The binder covers the exposed edge of a β-sheet in an antibiotic biosynthesis monooxygenase from an unclassified Amycolatopsis, along with the adjoining sheet face and nearby loops. Such an edge offers backbone hydrogen bonds to a partner strand, while the face offers side chains to pack against.

Target sequence: MSDTDVAEGPLPVGIATSTGPVALVGQARILPGKEAEFERLVRSILPKIRQEDGNVHYTVNRSHEDASTYLIYEEWENGASVVKHVQQPFMAEYFGQVPGLVAPGADAPGWSSPL

Starting binder, a 67-residue minibinder: SLFAYFESDDDDVIVFKIKAPKNREKILSIALEILKELPKNGKAKSVKVIIEDDDDEYELYVPNFNQ

Predicted structure:
Amino acid sequence: MSDTDVAEGPLPVGIATSTGPVALVGQARILPGKEAEFERLVRSILPKIRQEDGNVHYTVNRSHEDASTYLIYEEWENGASVVKHVQQPFMAEYFGQVPGLVAPGADAPGWSSPL
Amino acid sequence: SLFAYFESDDDDVIVFKIKAPKNREKILSIALEILKELPKNGKAKSVKVIIEDDDDEYELYVPNFNQ
């Protein structure tokens, strides 16, 4: 299997064509000292995400064993809903800001990164 | 564990299939195991878990953020 499915953008390979319920789990490692800024950014978009057609659940959790690490858990009705989600204008703004908050060399917000 | 084996560098996605109830806590537990098993020194591919629940299947995606 080659990397050809990466051409679907920042989403996990194959998710865009899934017709049934999908879940995504992501991890973000935030630069020490930037956690409050990241949390403010997340709080600004959560209500908008939860109003999107096809969103079933969306949480960002800090109670990870590493205080600078966050777990993002998402449930969507189908892959098309996820595609629409990452294309929302407010998500583009979020994706533009997150790289300045993420620890170098660890986990750029790849799979949930903006287009 | 689900992650004893990773595919070669040419593979993009590691796929597992399991039977589990459609349950948010269970799905999250599976995802946390996946995240713990990803190797630090090699770039692990994304993981897709096909979860069979009753008469349906649904998919859990765990992207690899170590790229």

At the outset, the binder's third strand pairs with target Pro21, Ala23 and Val25, and its helix lies over target Val25, Leu71 and Tyr73. All structures and binding changes described here come from computational prediction, and none is measured. Every mutation is in the binder, and each variant is compared with the current lead, the best design so far.

## Variant 1: Asp10Ala/Arg24Ile

Here Asp10Ala/Arg24Ile is examined. Predicted binding is diminished, and no reliable pose emerges. In the starting binder, loop residue Asp10 has no steady contact, whereas Arg24, on the helix, rests against target His57 and Tyr73 and forms a salt bridge with Glu75. Isoleucine lacks both the reach and the charge, making this the likelier culprit. The starting binder remains the lead.

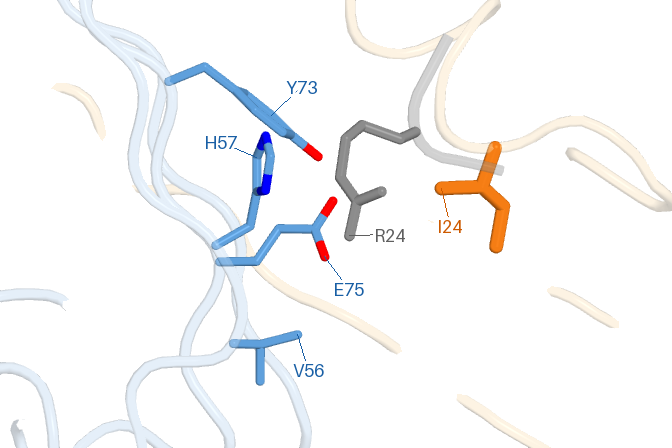
Arg24Ile laid onto the earlier pose near target His57, Tyr73 and Glu75, with the old side chain gray, the new one orange and target residues blue. Dashes in these pictures mark polar contacts in a single prediction; the discussion ignores those that don't recur across predictions.

## Variant 2: Tyr58Ile

The Tyr58Ile variant is predicted to bind much more tightly than the current lead. On the third strand, tyrosine touches only target Pro21, while isoleucine also reaches Val22 and Ala23. A compact, β-branched side chain suits a strand and appears to fit this nonpolar patch better, although binder Leu28 loses contact with target Leu71. This variant becomes the lead.

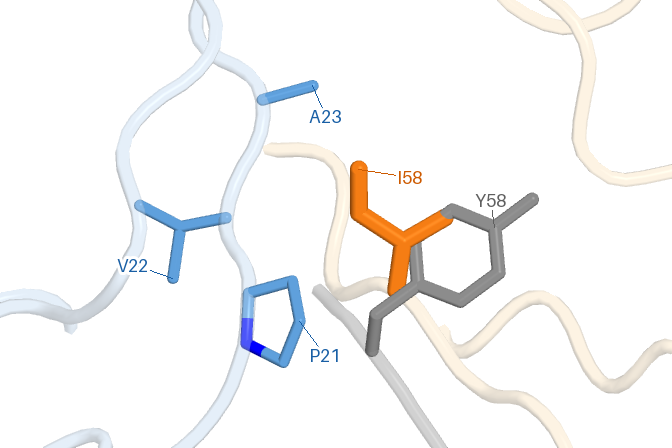
Tyr58Ile beside target Pro21, Val22 and Ala23.

## Variant 3: Leu32Ile/Lys36Tyr

With Leu32Ile/Lys36Tyr introduced, modelled affinity falls. Helix position 32 gives up a marginal contact with target Leu71, and position 36, previously free, gains a hydrogen bond to target Gln27. The pose shifts, separating binder Arg24 from target His57 and Glu75, and binder Phe65 from target Gly26. The new bond apparently fails to repay these losses, and both mutations are dropped.

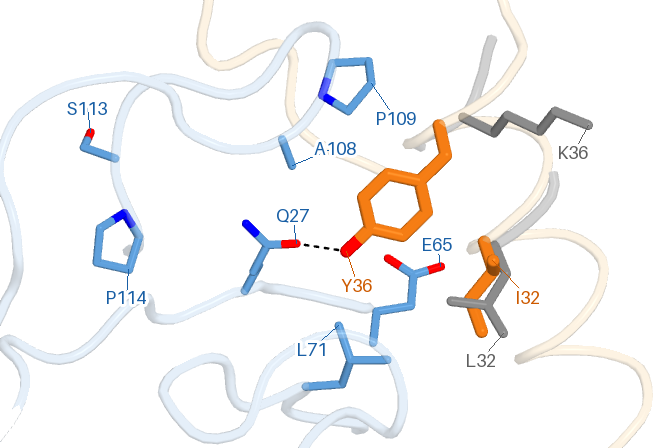
Leu32Ile/Lys36Tyr with target residues including Gln27 and Leu71.

## Variant 4: Glu57Leu/Glu59Ile

The model suggests that Glu57Leu/Glu59Ile leaves affinity far lower than before. Both sites lie on the third strand. Position 57 still only grazes target Pro21. Position 59 keeps its backbone bonds to target Pro21 and Ala23 but loses its hydrogen bond to Ser18. So small a change in contacts does not explain so large a fall. The lead stands.

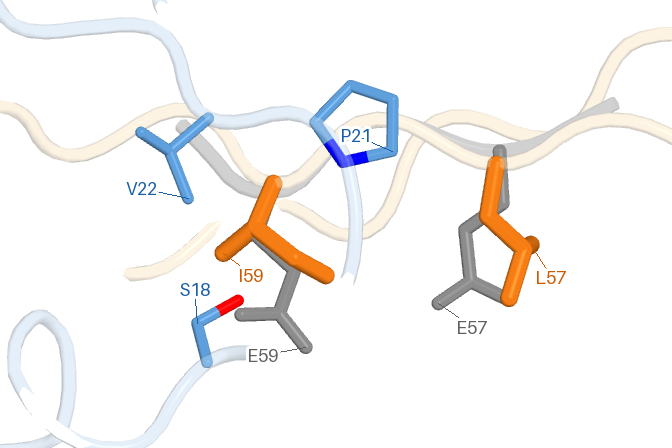
Glu57Leu/Glu59Ile near target Ser18, Pro21 and Val22.

## Variant 5: Ala31Arg/Phe65Met

If Ala31Arg/Phe65Met is introduced, binding is expected to weaken sharply, and the model cannot place the binder with confidence. In the lead, helix residue Ala31 just brushes target Val25, and loop residue Phe65 lies against target Gly26 and Gln27. A long, charged arginine plausibly fits poorly over the valine, but this pair cannot separate the two effects. Neither is kept.

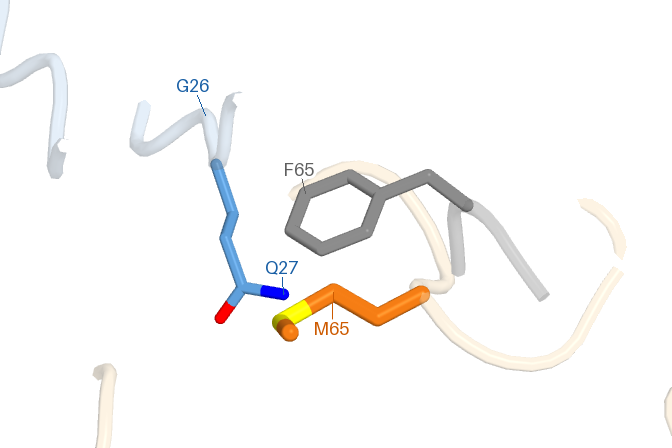
Phe65Met laid onto the earlier pose beside target Gly26 and Gln27.

## Variant 6: Ile58Tyr/Phe65Pro

The binder is changed by Ile58Tyr/Phe65Pro, and a large predicted impairment follows. Restoring tyrosine surrenders target Val22 and Ala23, reversing the gain of variant 2. Proline at 65 loses contact with target Gly26 and Gln27, and its ring restricts the loop's backbone, which may add to the cost. The lead retains Ile58 and Phe65.

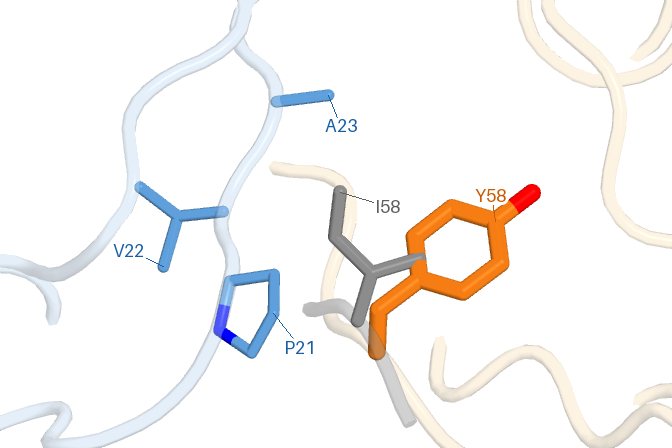
Ile58Tyr beside target Pro21, Val22 and Ala23.

## Variant 7: Gly42Pro/Pro63Tyr

Next comes Gly42Pro/Pro63Tyr, which enhances predicted binding. Loop position 42 makes no steady contact either way. On the third strand, Pro63 merely rests on target Val25, whereas Tyr63 packs against Leu24, Val25 and Gly26 and forms backbone hydrogen bonds with Val25 and Gln27.

The pose shifts, and binder Phe65 also bonds to the backbone of target Gln27. Binder Leu35 and Leu60 reach target Gln27 and Val25, respectively, while Ile58 leaves target Ala23. Proline has no backbone NH to donate, so replacing it probably lets the strand pairing extend, although Pro42 may also contribute. Both mutations enter the lead.

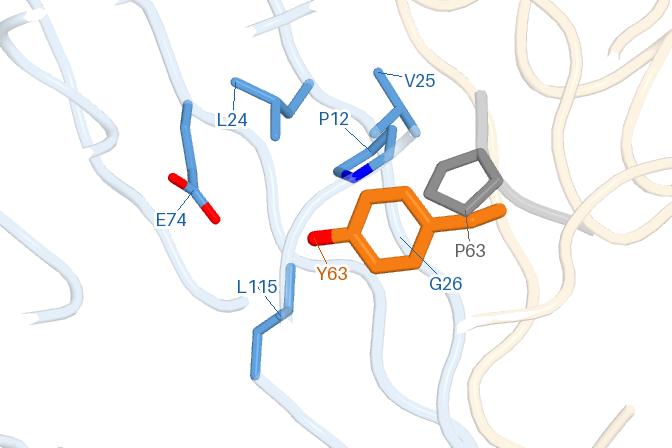
Pro63Tyr with target residues including Leu24, Val25 and Gly26.

## Variant 8: Tyr5Ser/Glu59Leu

The Tyr5Ser/Glu59Leu variant is computed to bind about as tightly as the current lead. Loop position 5 stays clear of the target. Leu59 loses the hydrogen bond to target Ser18 but preserves the backbone pairing, and the pose shifts. The Ser18 bond thus seems dispensable here, which argues against blaming it alone for variant 4. The lead is unchanged.

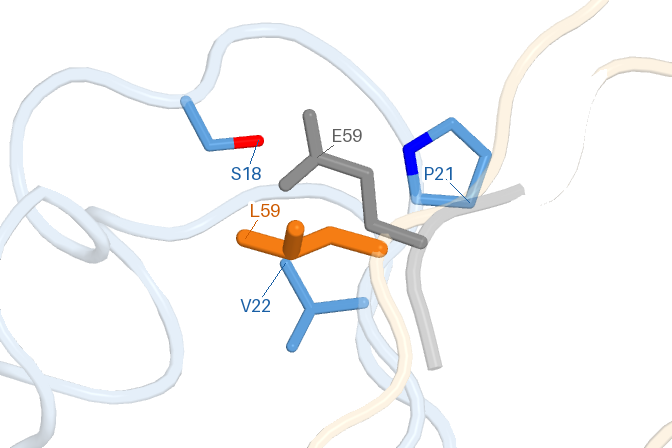
Glu59Leu near target Ser18, Pro21 and Val22.

## Variant 9: Ala31Val/Phe65Met

With Ala31Val/Phe65Met in place, predicted affinity falls steeply. Val31 touches target Val25, as alanine does. Met65 keeps the backbone bond to target Gln27 and the packing against Gln27 and Ala28, but exchanges Ile72 for Tyr94 and Val98. The pose shifts, and binder Leu35 loses target Gln27 while new contacts form elsewhere. These exchanges do not readily explain the fall, though valine may crowd the helix against the sheet. Both mutations are set aside.

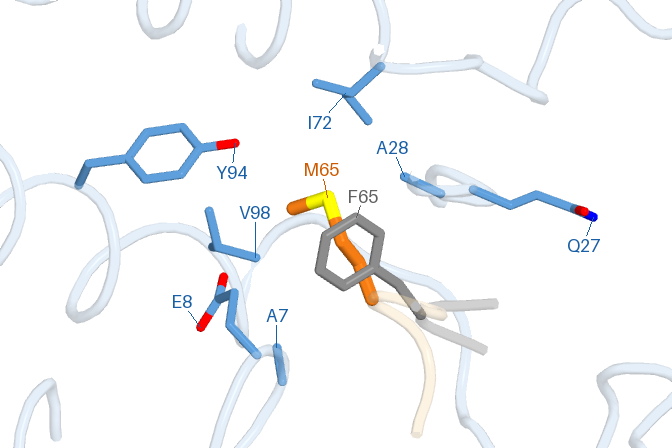
Phe65Met with target residues including Gln27, Ala28, Ile72, Tyr94 and Val98.

## Variant 10: Leu28Ile

The model suggests that Leu28Ile leaves affinity where it is. Either isomer packs from the helix against target Tyr73, whose ring seems indifferent to where the side chain branches. A new contact between binder Pro39 and target Trp111 brings no evident benefit, and Leu28 stays.

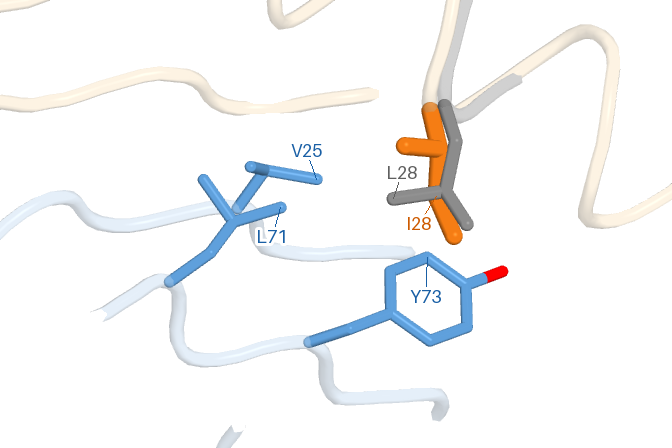
Leu28Ile near target Val25, Leu71 and Tyr73.

## Variant 11: Leu60Gln/Asn66Ser

If Leu60Gln/Asn66Ser is introduced, binding is predicted to weaken greatly, with no dependable pose. In the lead, strand residue Leu60 covers target Ala23 and Val25, and loop residue Asn66 hydrogen-bonds to the backbone of target Arg29, Ala103 and Gly105. Glutamine would bring a polar amide to a nonpolar patch, and serine may be too short to replace asparagine's side-chain bonds. Either could be responsible, and neither is retained.

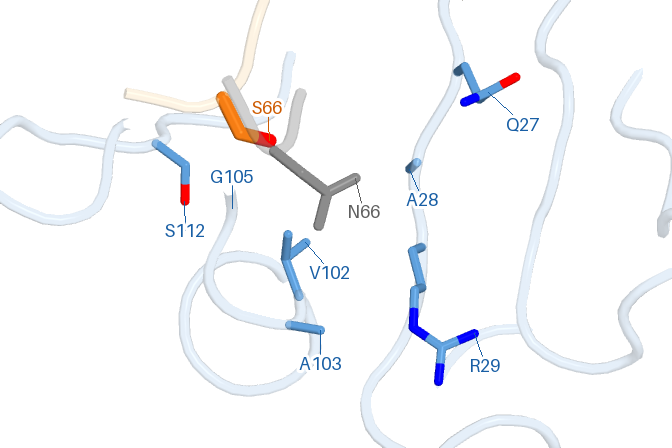
Asn66Ser laid onto the earlier pose near target Arg29, Ala103 and Gly105.

## Variant 12: Ile34Ala/Phe65Met

The binder is changed by Ile34Ala/Phe65Met, and predicted binding is enhanced. Helix position 34 has no steady contact before or after. Met65 reproduces phenylalanine's packing against target Gln27, Ala28 and Ile72 and its backbone bond to Gln27. Binder Tyr61 regains a hydrogen bond to the backbone of target Gly14, while binder Leu32 loses target Leu71.

These changes do not reveal which mutation helps. Methionine is evidently acceptable, however, which points to position 31 as the trouble in variants 5 and 9. Both mutations are carried forward.

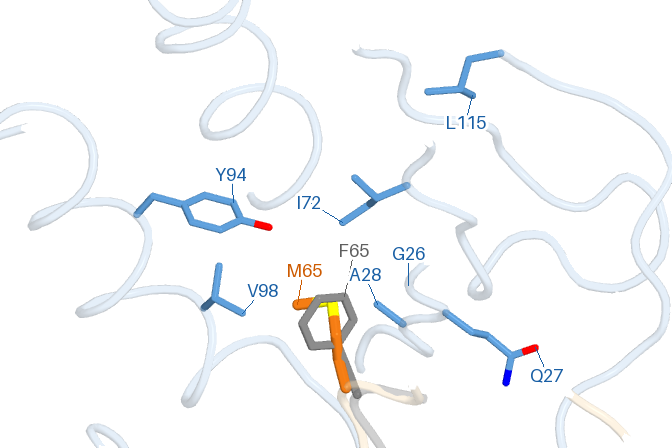
Phe65Met with target residues including Gln27, Ala28 and Ile72.

## Variant 13: Lys26Glu/Leu28Ile

Here Lys26Glu/Leu28Ile is examined, and modelled binding is essentially unaffected. The charge reversal falls at a helix position with no steady target contact, and Ile28 again takes leucine's place against target Tyr73. The lead stays as it is.

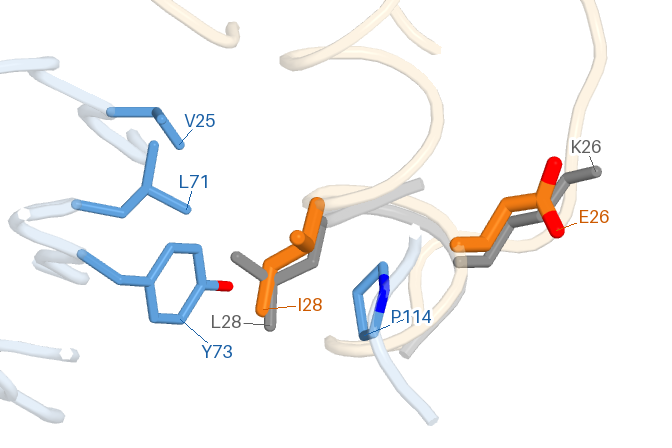
Lys26Glu/Leu28Ile with target Val25, Leu71, Tyr73 and Pro114.

## Variant 14: Ala31Tyr/Glu59Phe

The Ala31Tyr/Glu59Phe variant is predicted to bind far less tightly than the current lead. Tyr31 reaches target Leu71 as well as Val25, while Phe59 keeps the backbone pairing but loses target Ser18. The pose shifts, breaking the salt bridge from binder Arg24 to target Glu75 and parting binder Leu35 from target Gln27. Bulk at 31 plausibly displaces the helix, though Phe59 may share the blame. The pair is discarded.

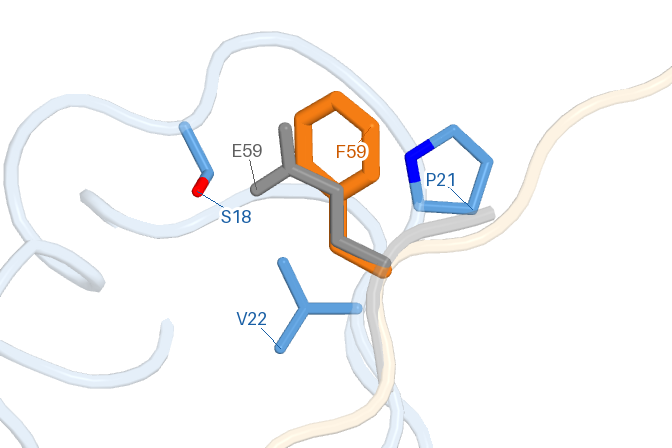
Glu59Phe near target Ser18, Pro21 and Val22.

## Variant 15: Tyr61Asp/Asn66Glu

With Tyr61Asp/Asn66Glu introduced, computed affinity drops sharply. In the lead, strand residue Tyr61 nestles among target Pro12, Gly14, Ile15 and Val22. Asp61 loses this packing and the hydrogen bond to Gly14. Its backbone pairs with target Pro21 and Ala23 instead of Ala23 and Val25, so the binder adopts a different pose with its strand out of the former register. Glu66 loses the bonds to target Arg29 and Ala103, only skimming Gln27, Gly110 and Trp111. Both losses probably matter, and the lead stands.

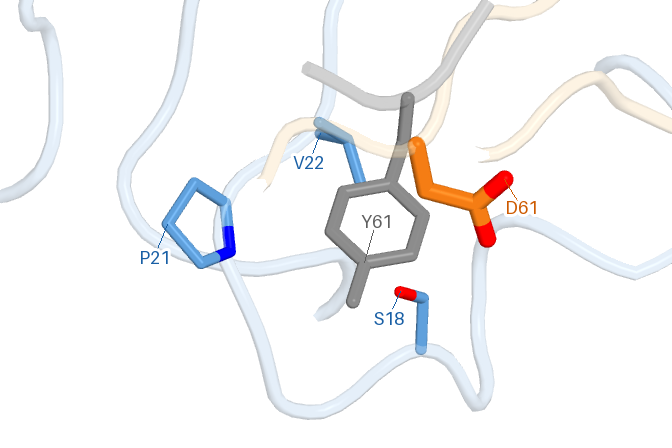
Tyr61Asp near target Ser18, Pro21 and Val22, with the old binder laid onto the new pose.

## Variant 16: Ser46Val

The model suggests that Ser46Val leaves affinity about the same. On the second strand, serine grazes target Pro12 and Val13, whereas valine settles against Pro12. Binder Tyr61 meanwhile loses its hydrogen bond to target Gly14, perhaps offsetting any gain. Ser46 is kept.

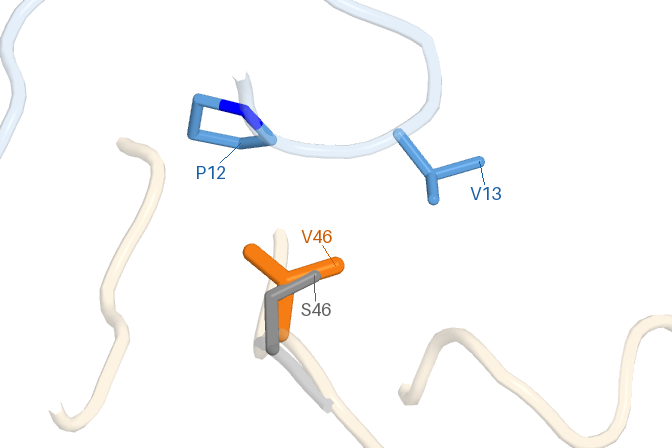
Ser46Val beside target Pro12 and Val13.

## What the target asks of a binder

The best design is variant 12, which carries Ile34Ala/Gly42Pro/Tyr58Ile/Pro63Tyr/Phe65Met. It has a confidently modelled interface and is predicted to bind far better than the starting binder.

Final binder: SLFAYFESDDDDVIVFKIKAPKNREKILSIALEALKELPKNPKAKSVKVIIEDDDDEIELYVYNMNQ

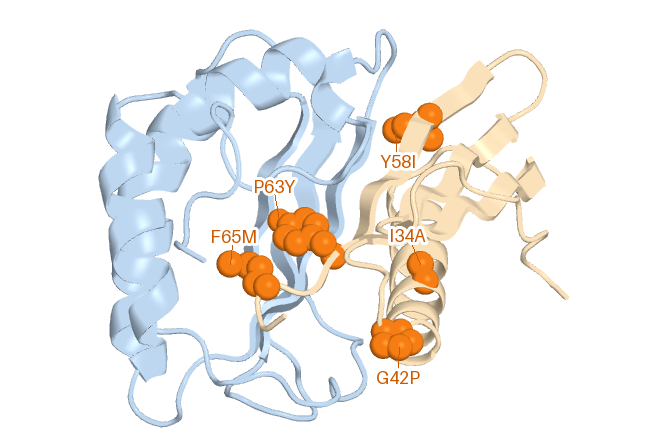
The final complex, with the target pale blue, the binder pale orange and side chains that differ from the start as orange spheres.

The predictions favor unbroken backbone pairing along the target's edge from Pro21 to Gln27, supplied by binder positions 59, 61, 63 and 65. They favor isoleucine at 58, the only gain traced to a single mutation, along with nonpolar leucine at 60 and tyrosines at 61 and 63. Position 65 accepts methionine or phenylalanine, and asparagine at 66 suits the target backbone at Arg29 and Ala103.

On the binder's helix, the preferred pattern is arginine at 24 facing target Glu75, leucine or isoleucine at 28 against target Tyr73, and a small alanine at 31 over target Val25.

The features to avoid, inferred mostly from paired mutations, are larger side chains at binder position 31, proline at 63 or 65, polar replacements for Leu60 or Tyr61, and the loss of Arg24 or Asn66. An added contact brings little predicted benefit when it comes at the expense of these established ones.